# Changing a nanobody's CDRs against a C-type lysozyme inhibitor domain protein

The starting design was a 126-residue nanobody (VHH), docked mainly through CDR3 onto a C-type lysozyme inhibitor domain-containing protein from Comamonadaceae. All structures and binding outcomes here were computed, not measured.

Target sequence: MKALAAAALALACTAGAVTTAHAALRQVQLVCDAVYMPARTSWNRVVDIGYDDKRVRSVSIDGVPVYTFAIAQTVIMTALDNERIQIDTASQTWTSDFRGQATGQGRCERATP

Starting nanobody: QVQLVESGGGLVQAGGSLRLSCAVSGRTFSDLNFGWFRQAPGKEREFVAGISRIRGRTYVADSAKGRFTISRDNAKNSVYLQMDSLKPEDTALYYCAASSILLLPPPLLGLFVDYWGQGTQVTVSS

This is the structural model for those sequences.
Amino acid sequence: MKALAAAALALACTAGAVTTAHAALRQVQLVCDAVYMPARTSWNRVVDIGYDDKRVRSVSIDGVPVYTFAIAQTVIMTALDNERIQIDTASQTWTSDFRGQATGQGRCERATP
Amino acid sequence: QVQLVESGGGLVQAGGSLRLSCAVSGRTFSDLNFGWFRQAPGKEREFVAGISRIRGRTYVADSAKGRFTISRDNAKNSVYLQMDSLKPEDTALYYCAASSILLLPPPLLGLFVDYWGQGTQVTVSS
Repeated sequence: MKALAAAALALACTAGAVTTAHAALRQVQLVCDAVYMPARTSWNRVVDIGYDDKRVRSVSIDGVPVYTFAIAQTVIMTALDNERIQIDTASQTWTSDFRGQATGQGRCERATP
Repeated sequence: QVQLVESGGGLVQAGGSLRLSCAVSGRTFSDLNFGWFRQAPGKEREFVAGISRIRGRTYVADSAKGRFTISRDNAKNSVYLQMDSLKPEDTALYYCAASSILLLPPPLLGLFVDYWGQGTQVTVSS
């Protein structure tokens, strides 16, 4: 009977290492001044985008990660609860829709790092 | 079962102050956006102030801006409305309201209220 289970676990940890490009992730933050209709009220929306040289890897809205998003050309499309959201990173615009109850539109500006 | 119970209403002289409280039970307090609405006799219910569940961002309606402050205390499961420089036109039944929408701009709260309180009366005499 060999008591090598602890040593085998230590070796498995070192042998399982996979180098990833996780540290190559870049970040950008957009602050979008959305005006909501029909109420005509303004509210700032904060978009955090993580990306690398291949694609968008993460999106957060107002500090909340969104796990389901799609990219069509320069447009990030996502939804959270009752709001469908589009952020056009080329034109730097926000559009959104709360199930037809309210629509948001506005310009986004890159926040200083 | 979610319950919102308002308190702190009453009669107050113009220029005075009042602090309303809304005690919340039956659901995790931090999962809710809150707001205060008011309704004077013969008028439509109107939004007064709101506070978001994420980062506690606030919005105060123009009629109350600079005079009213909304806050939340997660430890006490309570929402507050501090009302200063009260005017007779502030006389109304004040309601606490809540919504579970994750990312809800506070001024939009009225479109998505999940829970209403029964209200507390505020009367401002001249």

Numbering runs sequentially along each chain, rather than by an antibody scheme.

The nanobody's Pro105, Pro106, Pro107 and Leu108 lay across target strands carrying Tyr36, Thr41, Trp43, Arg45 and Phe98. Earlier in CDR3, residues 101 to 103 reached the target loops around Asp62 and Asp81. From CDR2, Arg57 and Tyr59 rested against the target's Trp43. Each step was built on, and compared with, the best design so far, which I call the reference.

## Step 1: Leu103His and Pro105Leu

The nanobody's Leu103 touched the target's Ile61, Asp62, Val64 and Leu80, while Pro105 sat among the target's Tyr36, Trp43, Arg45 and Phe98. For the double variant, predicted affinity fell sharply, and neither change was kept.

No reliable pose emerged. A polar ring may have suited the largely greasy site at 103 poorly, or losing proline may have loosened the loop, but the two effects could not be separated.

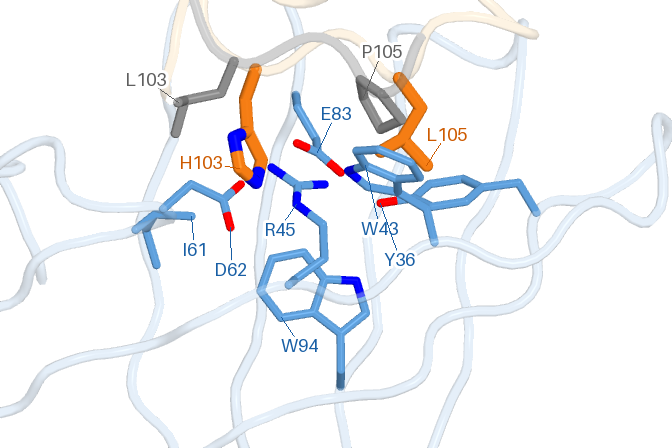
Leu103His and Pro105Leu laid onto the earlier pose near target Trp43, Arg45 and Asp62, with old side chains gray, new ones orange and target residues blue. Dashes in these pictures mark polar contacts in a single prediction; some don't hold up in repeat predictions, and the text doesn't count them.

## Step 2: Ile101Tyr

Ile101, in CDR3, leaned on the target's Asn82. The computed verdict was a much better binder, which became the reference.

Tyrosine packed against the target's Asp81 and Phe98, and the nanobody's Leu103 gained a backbone hydrogen bond to Asp81. Better seating of this stretch of CDR3 may have mattered as much as the ring itself.

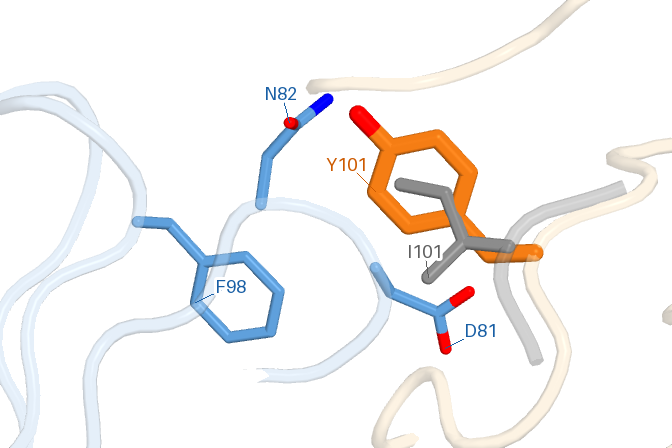
Ile101Tyr with target Asp81, Asn82 and Phe98.

## Step 3: Leu102Pro

The nanobody's Leu102 lay against the target's Leu80 and hydrogen-bonded to Asp81 through its backbone. The proline variant's predicted binding fell far short of the reference, so leucine stayed.

The complex could not be modelled with confidence. Proline has no amide hydrogen and restricts backbone angles, so it plausibly disrupted the pairing with the target's loop.

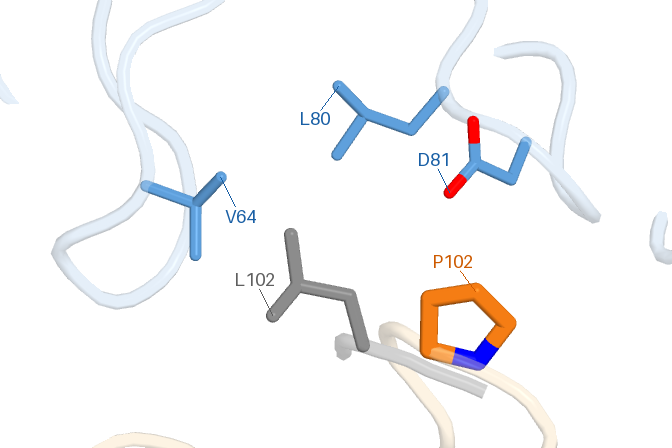
Leu102Pro with target Val64, Leu80 and Asp81.

## Step 4: Tyr101Arg

The nanobody's Tyr101 spanned the target's Asp81 and Phe98. With arginine there, predicted affinity dropped steeply, and tyrosine was retained.

Arginine touched Asp81 and hydrogen-bonded to its backbone, but formed no salt bridge and lost Phe98. The nanobody's Leu102 picked up packing on Asp81, while Leu103 lost its backbone bond there. That lost bond may explain the drop, despite the apparently attractive charge pairing.

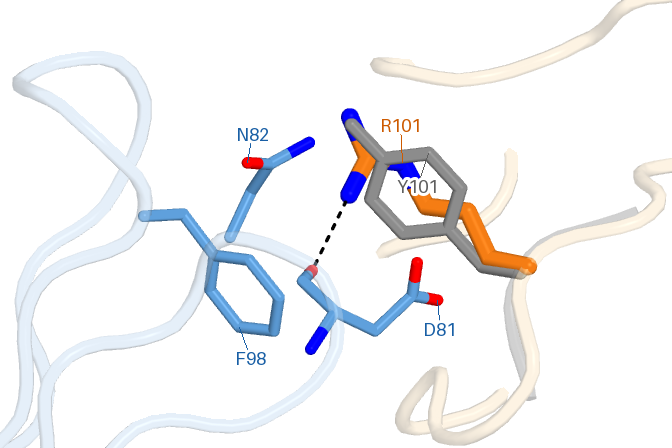
Tyr101Arg with target Asp81, Asn82 and Phe98.

## Step 5: Arg55Phe and Leu104Ile

Arg55 in CDR2 only grazed the target's Gly63, and Leu104 in CDR3 rested on the target's Phe98. The pair was judged a far weaker binder in the prediction and was dropped.

Phe55 settled against Gly63, whereas Ile104 kept no consistent contact. Losing the Phe98 contact could have hurt, as could removing a positive charge near the target's Asp62. Neither change was tested alone.

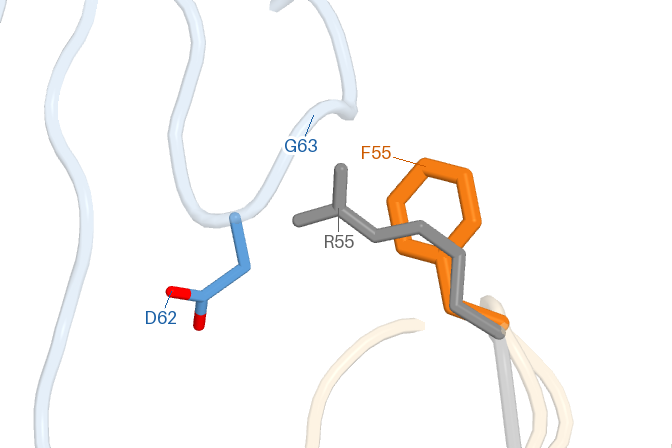
Arg55Phe with target Asp62 and Gly63.

## Step 6: Leu111Ile

The nanobody's Leu111 just brushed the target's Gln101 and Ala102. The isoleucine variant underperformed the reference in modelled binding and was set aside.

Ile111 packed on the target's Gln101, and the nanobody's Pro105 made contact with target Arg45, but Ile54 in CDR2 came off target Val64. Branching near the backbone may have shifted the loop, though these contacts gave no clear explanation.

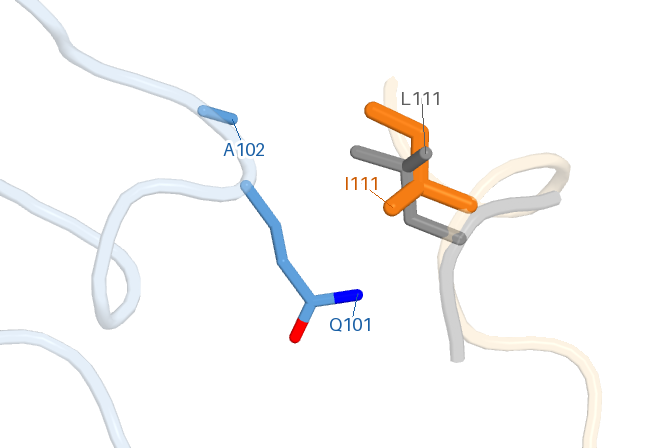
Leu111Ile with target Gln101 and Ala102.

## Step 7: Arg57Ile

Arg57, in CDR2, lay on the target's Trp43, hydrogen-bonded to the backbone of Asn44 and formed a salt bridge with Asp62. For Arg57Ile, computed affinity declined heavily, so arginine stayed.

Isoleucine kept the Trp43 contact but neither polar interaction, and the nanobody's Pro105 again met target Arg45. A short, branched side chain was probably a poor substitute for one that could stretch along the tryptophan, and the lost bonds may have added to the cost.

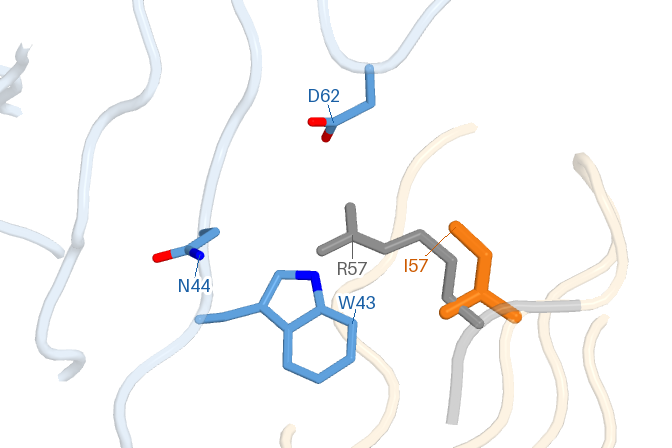
Arg57Ile with target Trp43, Asn44 and Asp62.

## Step 8: Tyr101Asp

Here aspartate replaced the nanobody tyrosine that packed on the target's Asp81 and Phe98. The prediction called it an equivalent binder, and the reference stood.

Asp101 sat near the like charge of target Asp81 but hydrogen-bonded to Asn82. The nanobody's Phe112 also traded target Gln101 for Asn82. These new contacts may have offset the repulsion and the missing ring. Simple charge matching would have ranked aspartate and arginine the other way round.

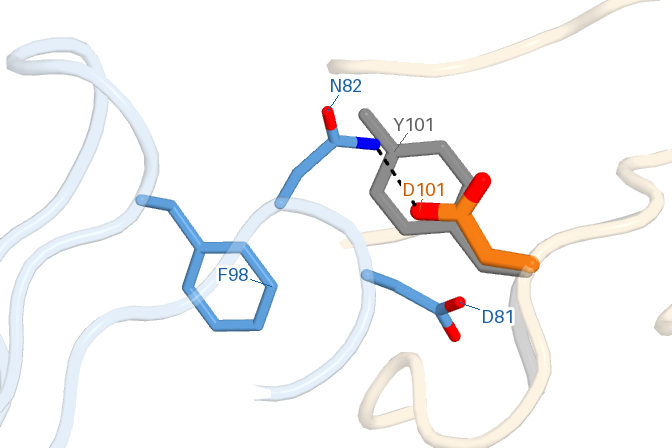
Tyr101Asp with target Asp81, Asn82 and Phe98.

## Step 9: Leu104His and Pro106Ile

In CDR3, Leu104 touched the target's Phe98 and Pro106 touched its Trp43. This variant's predicted binding trailed the reference by a wide margin, and it was discarded.

There was no trustworthy pose to inspect. Histidine brought polarity into a hydrophobic stretch and isoleucine removed a backbone restraint, so this step alone could not say which mattered.

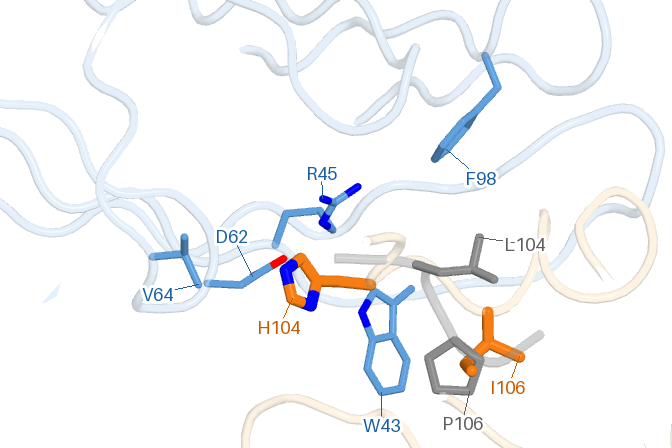
Leu104His and Pro106Ile laid onto the earlier pose, with target Trp43, Arg45 and Phe98.

## Step 10: Ser52Thr and Pro106Ile

Ser52 in CDR2 had no lasting contact with the target, while Pro106 in CDR3 rested on the target's Trp43. With both replaced, predicted affinity improved, and this became the reference.

Thr52 and Ile106 both packed on Trp43, and the nanobody's Tyr59 eased away from it. The two branched side chains probably covered the indole ring better, although neither could be credited alone. Since Ile106 was acceptable here, His104 became the likelier cause of the previous result.

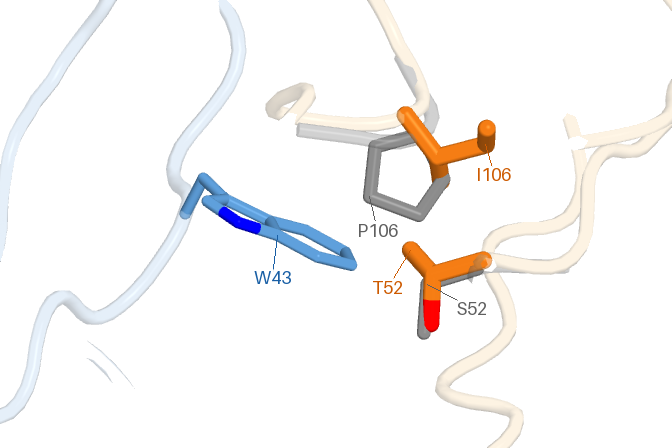
Ser52Thr and Pro106Ile with target Trp43.

## Step 11: Leu103Ala

The nanobody's Leu103 contacted the target's Ile61, Asp62, Val64 and Leu80, with a backbone hydrogen bond to Asp81. The modelled verdict on alanine was an improved binder, and it was carried forward.

Ala103 kept only Asp62 as a packing partner, but its backbone now bonded to the target's Arg45 as well as Asp81. The nanobody's Leu102 gained packing on Asp81, and Pro105 on Arg45. The smaller side chain probably let the main chain settle closer, which would also fit the result with bulky histidine in step 1.

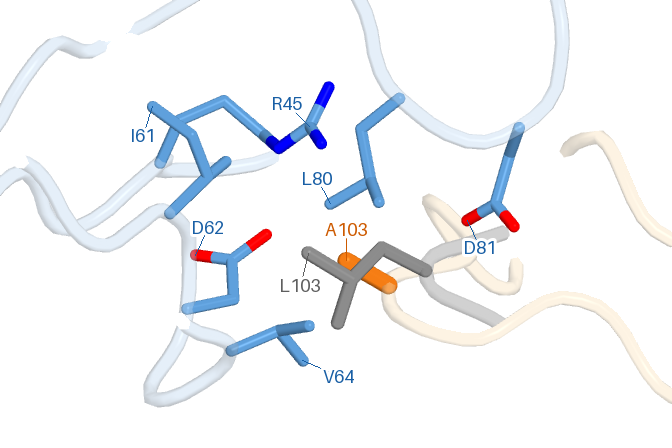
Leu103Ala with target Arg45, Asp62, Val64, Leu80 and Asp81.

## Step 12: Pro107Thr

Pro107, in CDR3, sat on the target's Thr41 and Trp43. The threonine variant roughly matched the reference in predicted binding and was not adopted.

Thr107 packed on Thr41 and hydrogen-bonded to it, but no longer reached Trp43. The polar gain seemed to balance the lost ring contact.

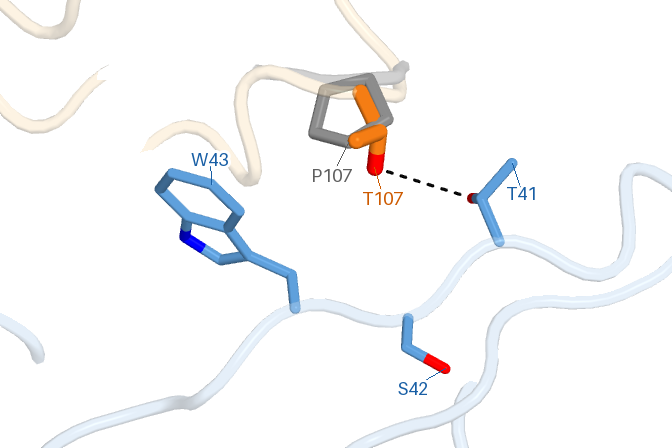
Pro107Thr with target Thr41, Ser42 and Trp43.

## Step 13: Tyr59Lys and Tyr101Leu

By now the nanobody's Tyr59 only skimmed the target's Thr41 and Trp43, while Tyr101 still touched Asp81 and Phe98. For this pair, computed affinity held steady, and both tyrosines stayed.

Lys59 was marginal to the interface too, and Leu101 kept Asp81 but lost Phe98. Unless the changes offset each other, this suggested, like the aspartate result, that position 101 did not need an aromatic ring.

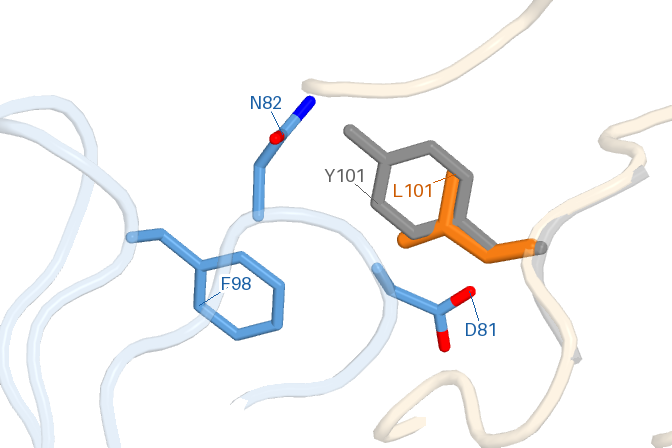
Tyr101Leu with target Asp81, Asn82 and Phe98.

## Step 14: Thr58Val

Thr58, in CDR2, made only glancing contact with the target's Trp43. The variant came out as a comparable binder in the prediction, leaving the reference unchanged.

Valine stayed just as peripheral. Swapping a hydroxyl for a methyl probably mattered little so far from the target's surface.

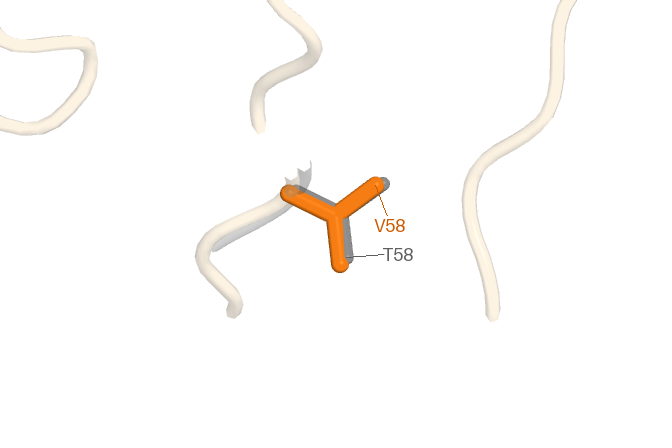
Thr58Val, with no target residue close enough to be drawn.

## Step 15: Leu104Val

In the current reference, the nanobody's Leu104 had only faint contact with the target's Trp43 and Asp81. The valine variant's modelled binding was on a par with the reference, so leucine remained.

Valine had the same faint contacts, suggesting that this side chain contributed little by this stage. That cast some doubt on blaming the similarly branched Ile104 in step 5, although the background had changed.

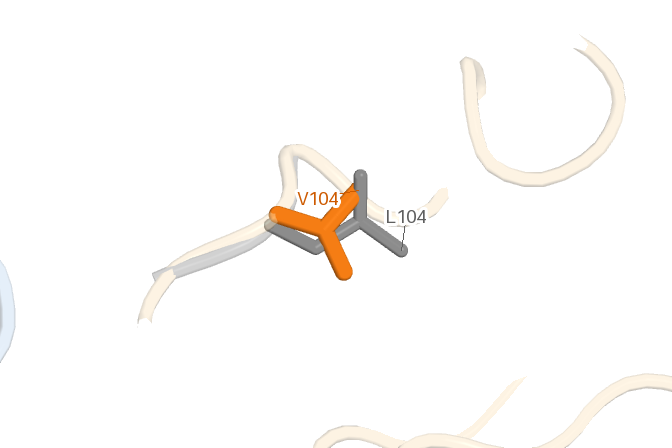
Leu104Val, with no target residue close enough to be drawn.

## Step 16: Arg57Met

The nanobody's Arg57 still lay on the target's Trp43 and bonded to the Asn44 backbone, though it no longer formed the Asp62 salt bridge. With methionine, predicted affinity was about the same, and arginine was kept.

Met57 preserved the Trp43 packing without the hydrogen bond. Set beside isoleucine, this suggested that a long, unbranched side chain mattered more than charge. However, the isoleucine variant had also had a salt bridge to lose, so the comparison was imperfect.

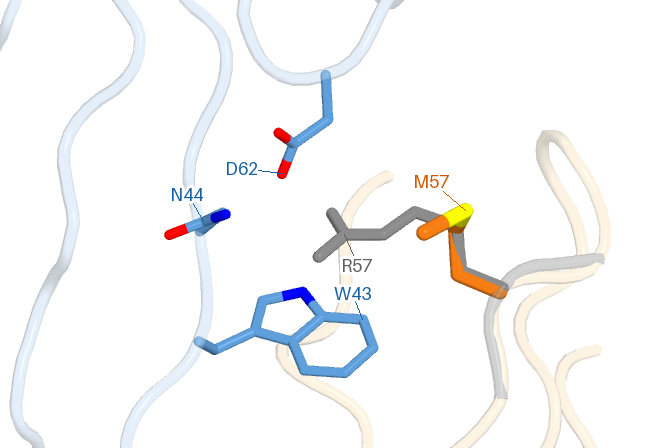
Arg57Met with target Trp43, Asn44 and Asp62.

## Step 17: Phe112Ser

Phe112, late in CDR3, packed against the target's Phe98. The computed verdict on serine was a weaker binder, and the change was rejected.

Ser112 hardly reached Phe98. The nanobody's Pro105 also lost Phe98, and Leu102 lost its packing on target Asp81. New contacts from Tyr59, Tyr101 and Ala103, to the target's Thr41, Asn82 and Val64 respectively, did not compensate. The phenyl ring probably helped hold the hydrophobic cluster around Phe98 together.

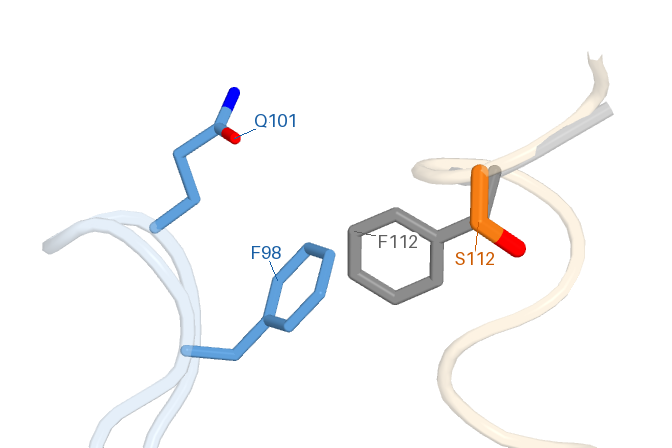
Phe112Ser with target Phe98 and Gln101.

## The resulting design and what this target wants

The best design was the one from step 11, carrying Ser52Thr, Ile101Tyr, Leu103Ala and Pro106Ile. It was predicted to bind far better than the start, with a confidently modelled interface.

Final nanobody: QVQLVESGGGLVQAGGSLRLSCAVSGRTFSDLNFGWFRQAPGKEREFVAGITRIRGRTYVADSAKGRFTISRDNAKNSVYLQMDSLKPEDTALYYCAASSYLALPIPLLGLFVDYWGQGTQVTVSS

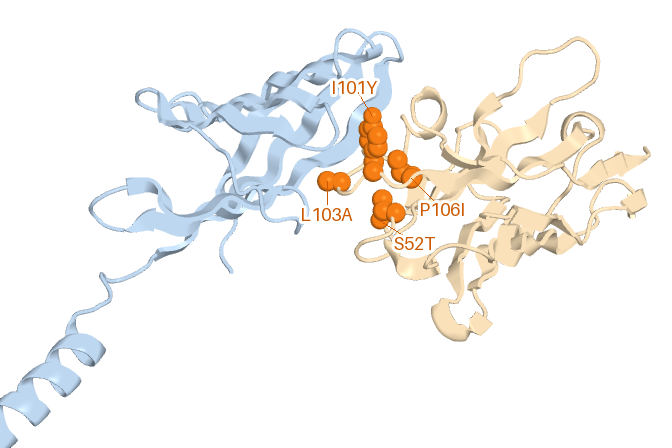
The whole final complex, with the target pale blue, the nanobody pale orange and side chains that differ from the start as orange spheres.

The predictions favored nonpolar cover for the target's Trp43 and Phe98. The nanobody's Thr52, Arg57, Ile106 and Pro107 surrounded Trp43, while Tyr101, Leu108 and Phe112 met Phe98, and Pro105 touched both. Position 57 did best with a long, flexible side chain, and 112 with its aromatic ring.

They also favored backbone hydrogen bonds from CDR3 to the target's Asp81 and Arg45, with leucine at nanobody position 102 and a small residue at 103. Tyrosine suited 101, though aspartate and leucine were comparable in the variants tried. Positions 58, 59 and 107 had some latitude, as did 104 for valine.

The changes to avoid, on these predictions, were arginine at 101, proline at 102, isoleucine at 57 or 111, and serine at 112. The pairs His103 with Leu105, Phe55 with Ile104, and His104 with Ile106 were also strongly disfavored, although no single member could be blamed with certainty.